# Designing a minibinder for MraZ

The target is the transcriptional regulator MraZ.

Target sequence: MATRSPNILHGEHRHTLDEKNRLIVPLSLRAKEARELIVVRHPNAYLSVFTPEQFDKLYQSLVEKNKEAKERRSFVFMMNHVARTVPIDTQGRMSLAQAEVEHVGPGREVVFTRGSELSLFEIWNVSRHSAATQNEHDRFRVTLETEGV

Starting binder sequence: MSEEARRLAAEQLAEFRRRLEPVLRRNNAELLELRGTPDPYLLLQIRFAVRIGDAVRRMRAIAIVDDPDPDEMYDYVMDLIEALIKEEQARQRS

Predicted structure:
């Protein structure tokens, strides 16, 4: 008998990298039995995180969309460069590589936030996430006001 | 997809596997899965495991075969996979 729906994220989750660059991945963000995740250094200076299934679907979708060969080869080249399979240890931690730590930026505090339609969640530097959120507040306010909320 | 294209894709996948296995073996790695998805071209999804001391690190690479004579692409991918393994081995020693 199933007891709970996994991997639903609401709001922000603040965490701190330990001395070995590890972060605890809460069960609310992953299946309990998950053994690994795919971490991608996103060009906008955050990490996108995928399940293996989501990551495989991304490539299948690329093939199905029949994009031009140059675009497909460029996408594949970059993903091989920026993506890494990261194990989840028995305590639910994942260890970031130095390149991923540098990619997120200075400081050891991060925010886990809900991912896009194609990803599981994102990992942001706290300051960058705050700045990104502030930049979106005006657009969000206008949208809500337009819809009478 | 034509029957000829399917046969070409199967031949390309088999040749890629033949080249890949010795590269993995000499780098203390083993193949976990090689998936080829044809149509309109062959998308290769490579999953492998690298043994580093007592630990095993799971890794991934991808390639697209969009040339009927892909030898240079295969060579590039083998070099990429070997570089990824060596980088991971170096990271684990730090």
């Amino acid at each position: 008998m199933a007891t709970r729906s996994p991997n639903i994220l609401h709001g922000e989750h603040r965490h701190t990298l330990d001395e070995k660059n590890r972060l605890i991945v809460p069960l609310s963000l992953r299946a309990k039995e998950a053994r690994e995740l795919i971490v991608v250094r996103h060009p906008n200076a955050y990490l996108s995180v995928f399940t293996p299934e989501q990551f495989d679907k991304l490539y299948q979708s690329l093939v199905e969309k029949n994009k031009e060969a140059k675009e497909r080869r460029s996408f594949v080249f970059m993903m091989n460069h920026v993506a890494r399979t990261v194990p989840i240890d028995t305590q639910g931690r994942m260890s970031l590589a130095q390149a991923e730590v540098e990619h997120v930026g200075p400081g050891r505090e991060v925010v886990f936030t809900r991912g896009s339609e194609l990803s599981l969640f994102e990992i942001w530097n706290v300051s960058r996430h705050s700045a990104a959120t502030q930049n979106e507040h005006d657009r969000f306010r206008v949208t809500l006001e337009t819809e009478g909320v | 997809m034509s029957e000829e294209a399917r046969r070409l894709a199967a031949e390309q996948l088999a040749e890629f596997r033949r080249r890949l296995e010795p590269v993995l073996r000499r780098n203390n790695a083993e193949l976990l899965e090689l998936r080829g998805t044809p149509d309109p071209y062959l998308l290769l999804q490579i999953r492998f495991a690298v043994r580093i001391g007592d630990a095993v690190r799971r890794m991934r690479a991808i390639a697209i075969v969009d040339d009927p004579d892909p030898d240079e692409m295969y060579d590039y991918v083998m070099d990429l996979i070997e570089a990824l393994i060596k980088e991971e081995q170096a990271r684990q020693r730090s």

All structures and effects here come from comparing computed models of the interface, not from measurements.

## The target helices around Y59 and V76

Problem 1. Does Y41F, in a binder loop, cost us any predicted binding?

Solution. No cost; predicted binding holds. Tyrosine lies against target R72 and hydrogen-bonds to it. Phenylalanine loses the bond but still meets R72 and adds target V63, so the hydroxyl seems dispensable. The starting sequence remains the working design.

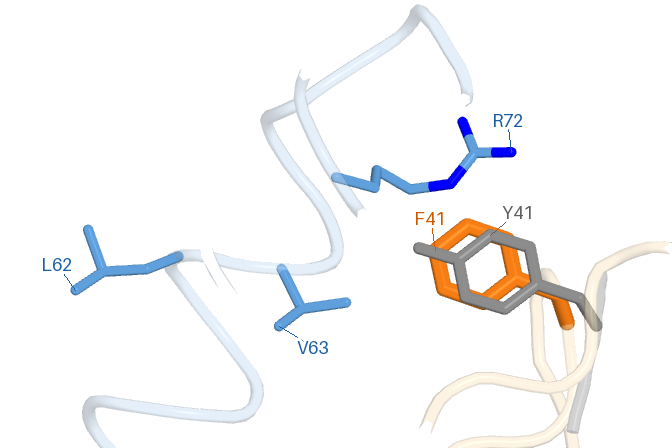
Y41F near target L62, V63 and R72, with the old side chain gray, the new one orange and target residues blue. Here and below, any dashes link polar atoms that lie close in one sampled model; a bond that most other predictions lack is treated as absent in the text.

Problem 2. Tell me whether I62R, in binder strand 3, affects binding.

Solution. It seems to: predicted binding weakens sharply. Isoleucine rests against target Y59 and V76, with a backbone hydrogen bond to target N80. The mutant cannot be placed reliably, probably because a long, charged side chain suits this nonpolar patch poorly. I62 stays.

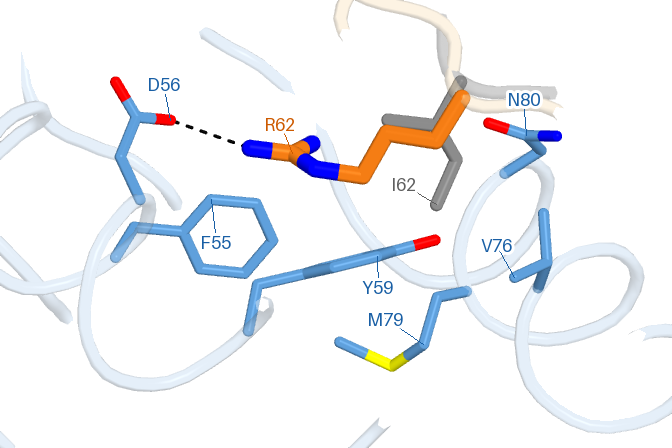
I62R among target F55, D56, Y59, V76, M79 and N80.

Problem 3. Before I put Q45P, in binder strand 2, on the order sheet, does it hurt binding?

Solution. No, it is predicted to help greatly. Glutamine only grazes target D56, whereas proline sits against target Y59. The binder shifts: its D39 gains a hydrogen bond to Y59 and its R60 loses a salt bridge to target E36. Proline often disrupts strands, but here its compact ring may allow a better fit against the aromatic side chain. Q45P joins the working design.

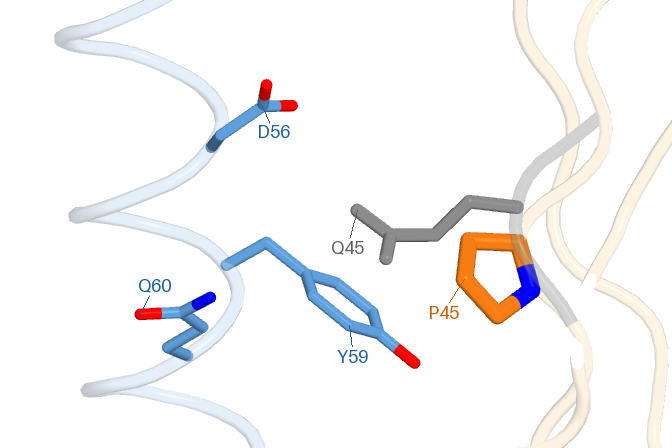
Q45P beside target D56, Y59 and Q60.

## Binder helix 2, the strands and their loops

Problem 4. Would L84Q, in binder helix 2, make a stronger or weaker candidate?

Solution. Stronger, the prediction suggests. Leucine has no consistent partner, while glutamine lies against target R84, plausibly a better match for that charged neighbor. Binder R57 also loses its close approach to the like-charged R84, and binder M73 gains contact with target V76 and F77. L84Q is carried forward.

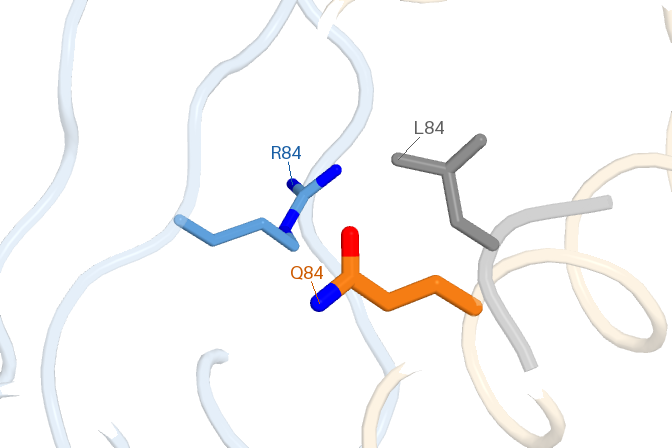
Binder L84Q beside target R84.

Problem 5. Do D39A, R47L, I62V and M73F together cost us any binding?

Solution. Yes, much predicted binding is lost, and no dependable pose remains. The substitutions remove the side chains that hydrogen-bond to target Y59 (binder D39) and pair with target D56 (binder R47). They also reshape binder I62 and M73, both nonpolar partners of target V76. No single substitution can be blamed, and none is kept.

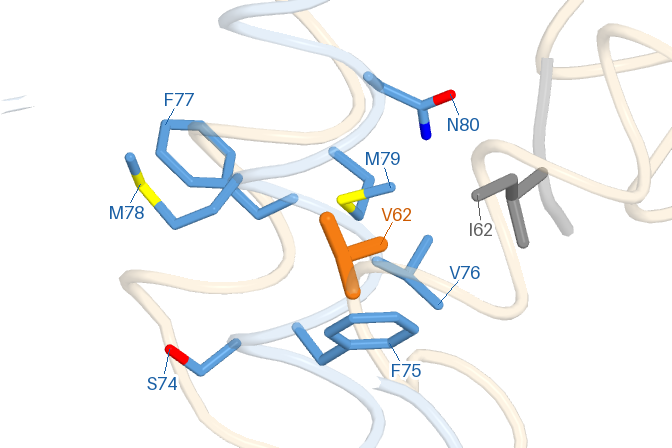
I62V, with the mutant laid onto the earlier pose, beside target S74 through N80.

Problem 6. Tell me whether combining Y41L, R58L, R60H and E87L affects binding.

Solution. It seems to: modelled binding falls steeply, and the binder's placement becomes uncertain. Beforehand, binder Y41 meets target V63, E64 and K67; R60 meets target I38 and F55 and pairs with D56; E87 engages target A97 and the Q98 backbone; R58 makes only glancing contact. Disturbing several sites at once may explain the drop. The working design is unchanged.

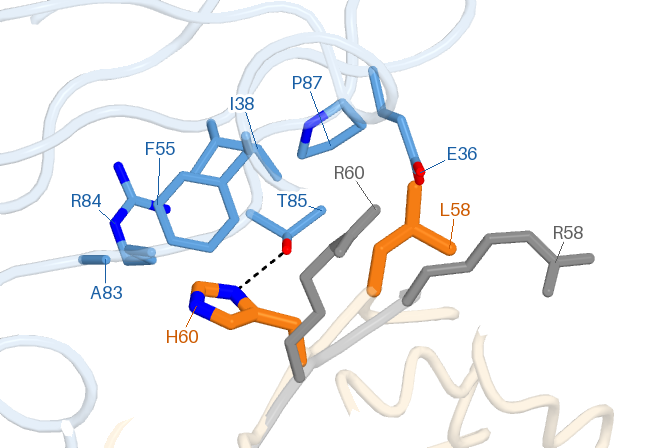
R60H and R58L near target E36, I38, F55, R84 and T85.

Problem 7. Before I order the reversion P45Q, does it hurt binding?

Solution. Yes, predicted binding suffers badly. Glutamine hydrogen-bonds to target D56, but proline's contact with target Y59 goes, the binder moves, and its D39 loses the bond to Y59. This supports the inference that proline favors a better seating of the whole binder. P45 stays.

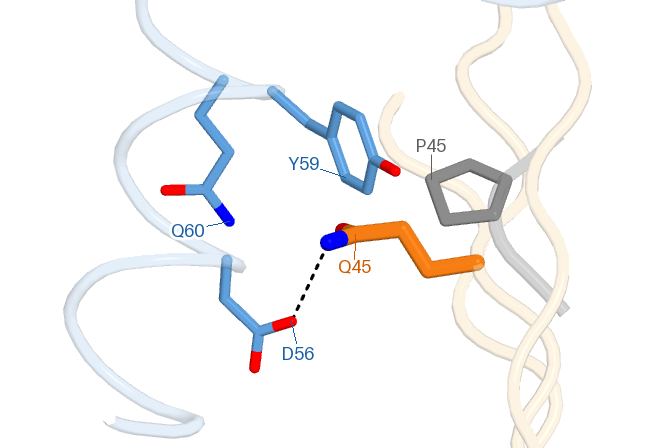
P45Q beside target D56, Y59 and Q60.

Problem 8. Would Y76D, in binder helix 2, make a stronger or weaker candidate?

Solution. Neither; the predictions are about equal. Like tyrosine, aspartate touches target F77 and hydrogen-bonds to target H81, so the ring appears unnecessary. Binder E72 gains a salt bridge to target R73 while binder M73 loses its contacts with target V76 and F77, perhaps an even trade. The working design is unchanged.

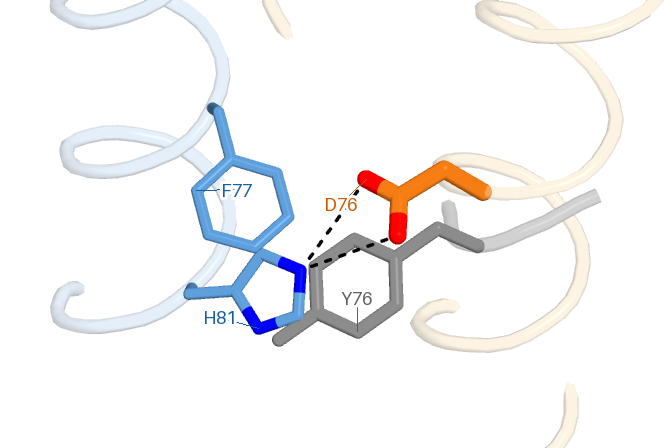
Y76D beside target F77 and H81.

Problem 9. Does I64A, in binder strand 3, cost us any binding?

Solution. Yes, the predicted loss is large. Isoleucine spans target R72, R73 and V76, and the mutant has no reliable placement. Alanine's lone methyl group is probably too small to cover the valine and the nonpolar stems of the arginines. I64 stays.

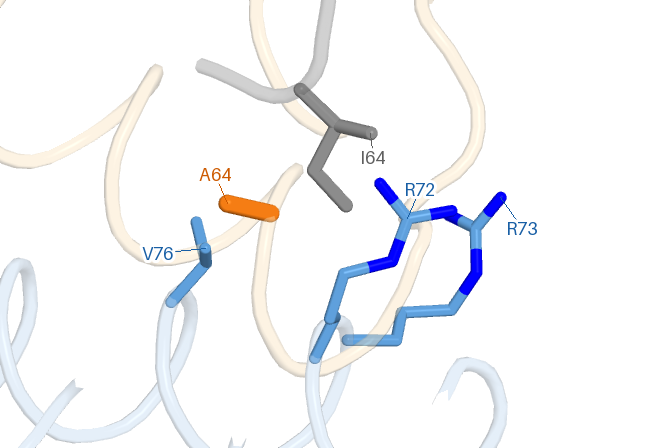
I64A, laid onto the earlier pose, beside target R72, R73 and V76.

Problem 10. Tell me whether A61M in strand 3, with M73V, Y76D and V77I in helix 2, affects binding.

Solution. It seems to: predicted binding improves. Binder M61 settles against target N80, which alanine only brushes, while I77 touches N80 less than valine does. Binder V73 keeps target F77 but gives up V76, and binder D76 preserves the contacts with target F77 and H81. Binder E72 again pairs with target R73. Y76D alone is neutral, so the gain presumably needs at least one of the others. All four enter the working design.

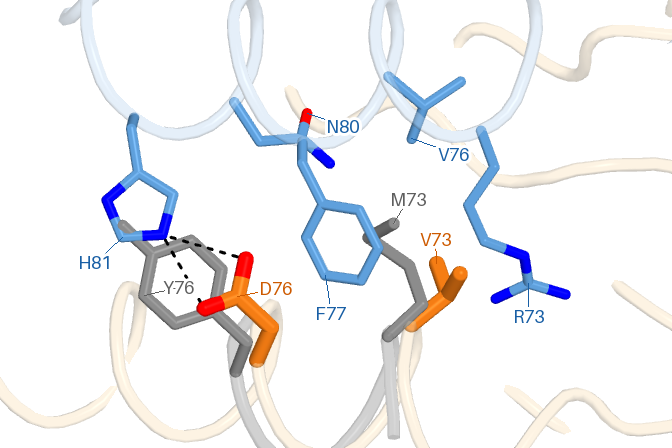
Y76D and M73V near target R73, V76, F77, N80 and H81.

## The loops and the face toward target F77

Problem 11. Before I order the loop substitution D69V, does it hurt binding?

Solution. Yes, computed binding suffers greatly. Aspartate only skims target R73 and valine has no stable contact, so direct contacts explain little. Elsewhere, binder E72 loses its salt bridge, binder M61 leaves target N80 and binder D76 leaves target F77. An acidic residue may help position the loop and the helix that follows. D69 stays.

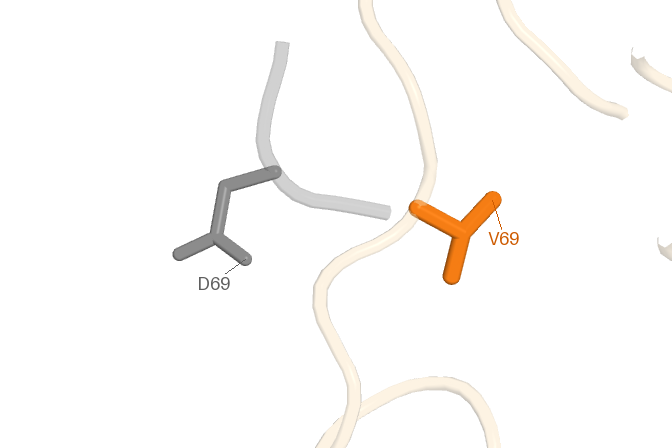
D69V, with the old binder laid onto the new pose and no target residue close enough to draw.

Problem 12. Would D39M, R57Q, D69W and S94E together make a stronger or weaker candidate?

Solution. Much weaker, by prediction. Binder M39 trades the hydrogen bond to target Y59 for contact with target D56 and Q60. Binder Q57 loses arginine's hold on target P87 and the T85 backbone. Binder positions 69 and 94 remain marginal contacts. Losing D69 is suspect, given D69V, but is not isolated here. None is kept.

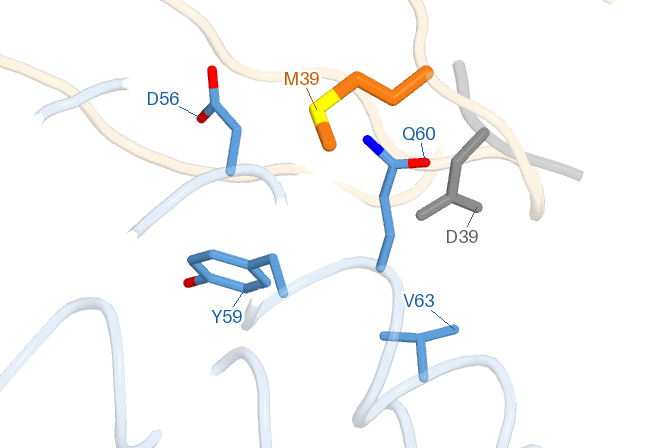
D39M near target D56, Y59, Q60 and V63.

Problem 13. Do I62Q, E72Y, V73D and I77Q together cost us any binding?

Solution. Yes, predicted binding drops heavily, leaving no trustworthy pose. Three nonpolar binder residues turn polar or charged: I62, facing target Y59, V76 and M79; V73, facing target F77; and I77, just reaching target N80. E72Y also removes a charged partner of target R73. Lost hydrophobic contact is a plausible cause, though the effects cannot be separated. The mutant is set aside.

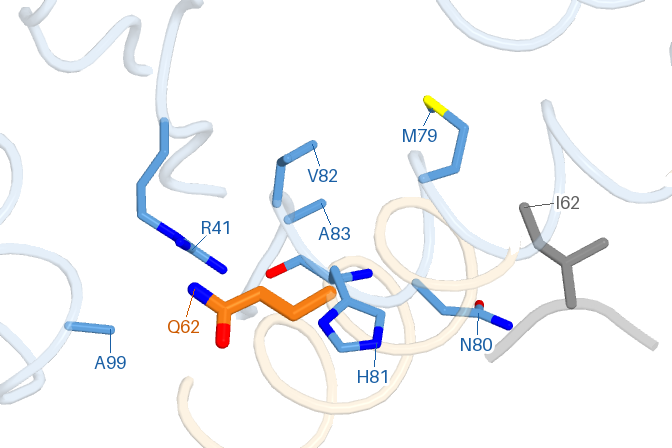
I62Q, with the mutant laid onto the earlier pose, near target M79, N80, H81, V82 and A83.

## Binder strand 2 and the interface loops

Problem 14. Tell me whether the loop substitution Y41R affects binding.

Solution. It doesn't appear to in the model. Tyrosine lies along target V63, E64 and K67. Arginine keeps V63 and makes a backbone hydrogen bond with target R72. Together with Y41F, this suggests that different large side chains can serve here. Y41 stays.

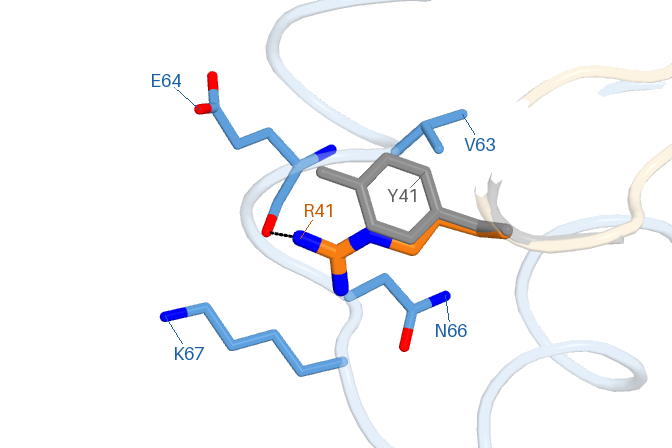
Y41R near target V63, E64, N66 and K67.

Problem 15. Before I put L43P, in binder strand 2, on the order sheet, does it hurt binding?

Solution. Yes, expected binding suffers severely. Leucine nestles against target R72, F75 and V76. Proline instead meets target V63 and has a backbone hydrogen bond with target Y59, while binder D39 and Y41 lose contacts. Proline probably lacks leucine's reach and may distort the strand, despite suiting nearby position 45. L43 stays.

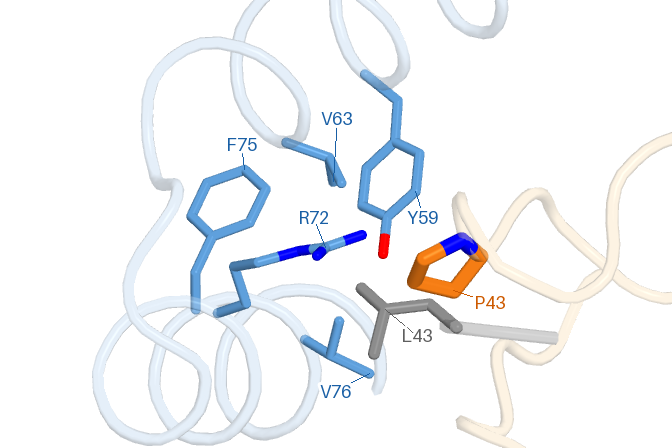
L43P among target Y59, V63, R72, F75 and V76.

Problem 16. Would the loop mutant D69E be a stronger or weaker candidate?

Solution. Neither; it is modelled as equivalent. Both acids make only slight contact with target R73. Since glutamate is tolerated and valine is not, charge or polarity seems to matter more than length. D69 stays.

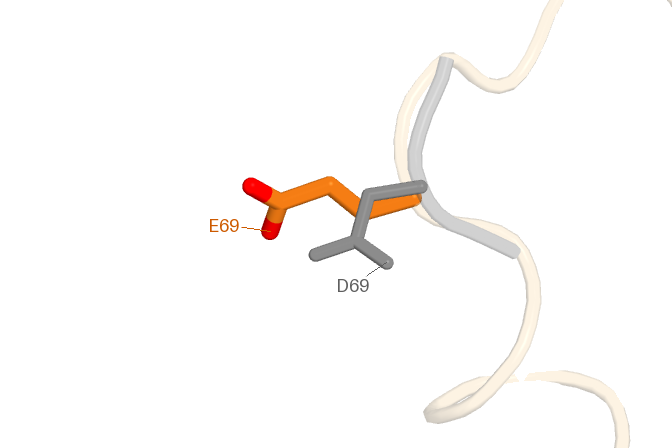
D69E, with no target residue close enough to draw.

Problem 17. Does R47E, in binder strand 2, cost us any binding?

Solution. No cost; predicted binding holds. A salt bridge with target D56 becomes a pair of neighboring negative charges, and binder R57 loses its bond to the target T85 backbone, along with its approach to the like-charged target R84. The contacts do not readily explain the tolerance, but the bridge seems dispensable. R47 stays.

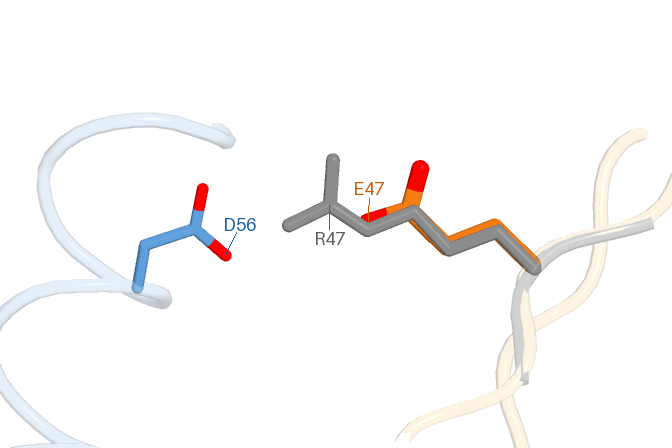
R47E beside target D56.

## The whole interface

The best design overall is the mutant from Problem 10. It carries Q45P, A61M, M73V, Y76D, V77I and L84Q, and is predicted to bind far better than the start.

Final binder sequence: MSEEARRLAAEQLAEFRRRLEPVLRRNNAELLELRGTPDPYLLLPIRFAVRIGDAVRRMRMIAIVDDPDPDEVYDDIMDLIEAQIKEEQARQRS

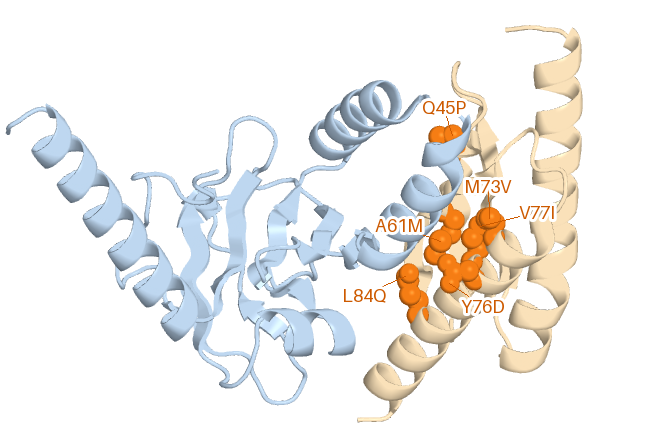
The final complex, with the target pale blue, the binder pale orange and side chains that differ from the start as orange spheres.

The predictions favor a nonpolar binder surface over target Y59, F75, V76 and M79: leucine at binder position 43, proline at 45, and isoleucines at 62 and 64. Around it, they favor glutamine at binder 84 and an acid at 69. Binder M61, V73, D76 and I77 are favored as a group facing target F77, N80 and H81. Binder D66, D67 and E72 complement target R72 and R73, although none is tested alone.

There is latitude at binder 41 (tyrosine, phenylalanine or arginine), 47 (arginine or glutamate) and 76 (tyrosine or aspartate). The predictions argue against arginine at binder 62, alanine at 64, proline at 43, glutamine at 45 and valine at 69.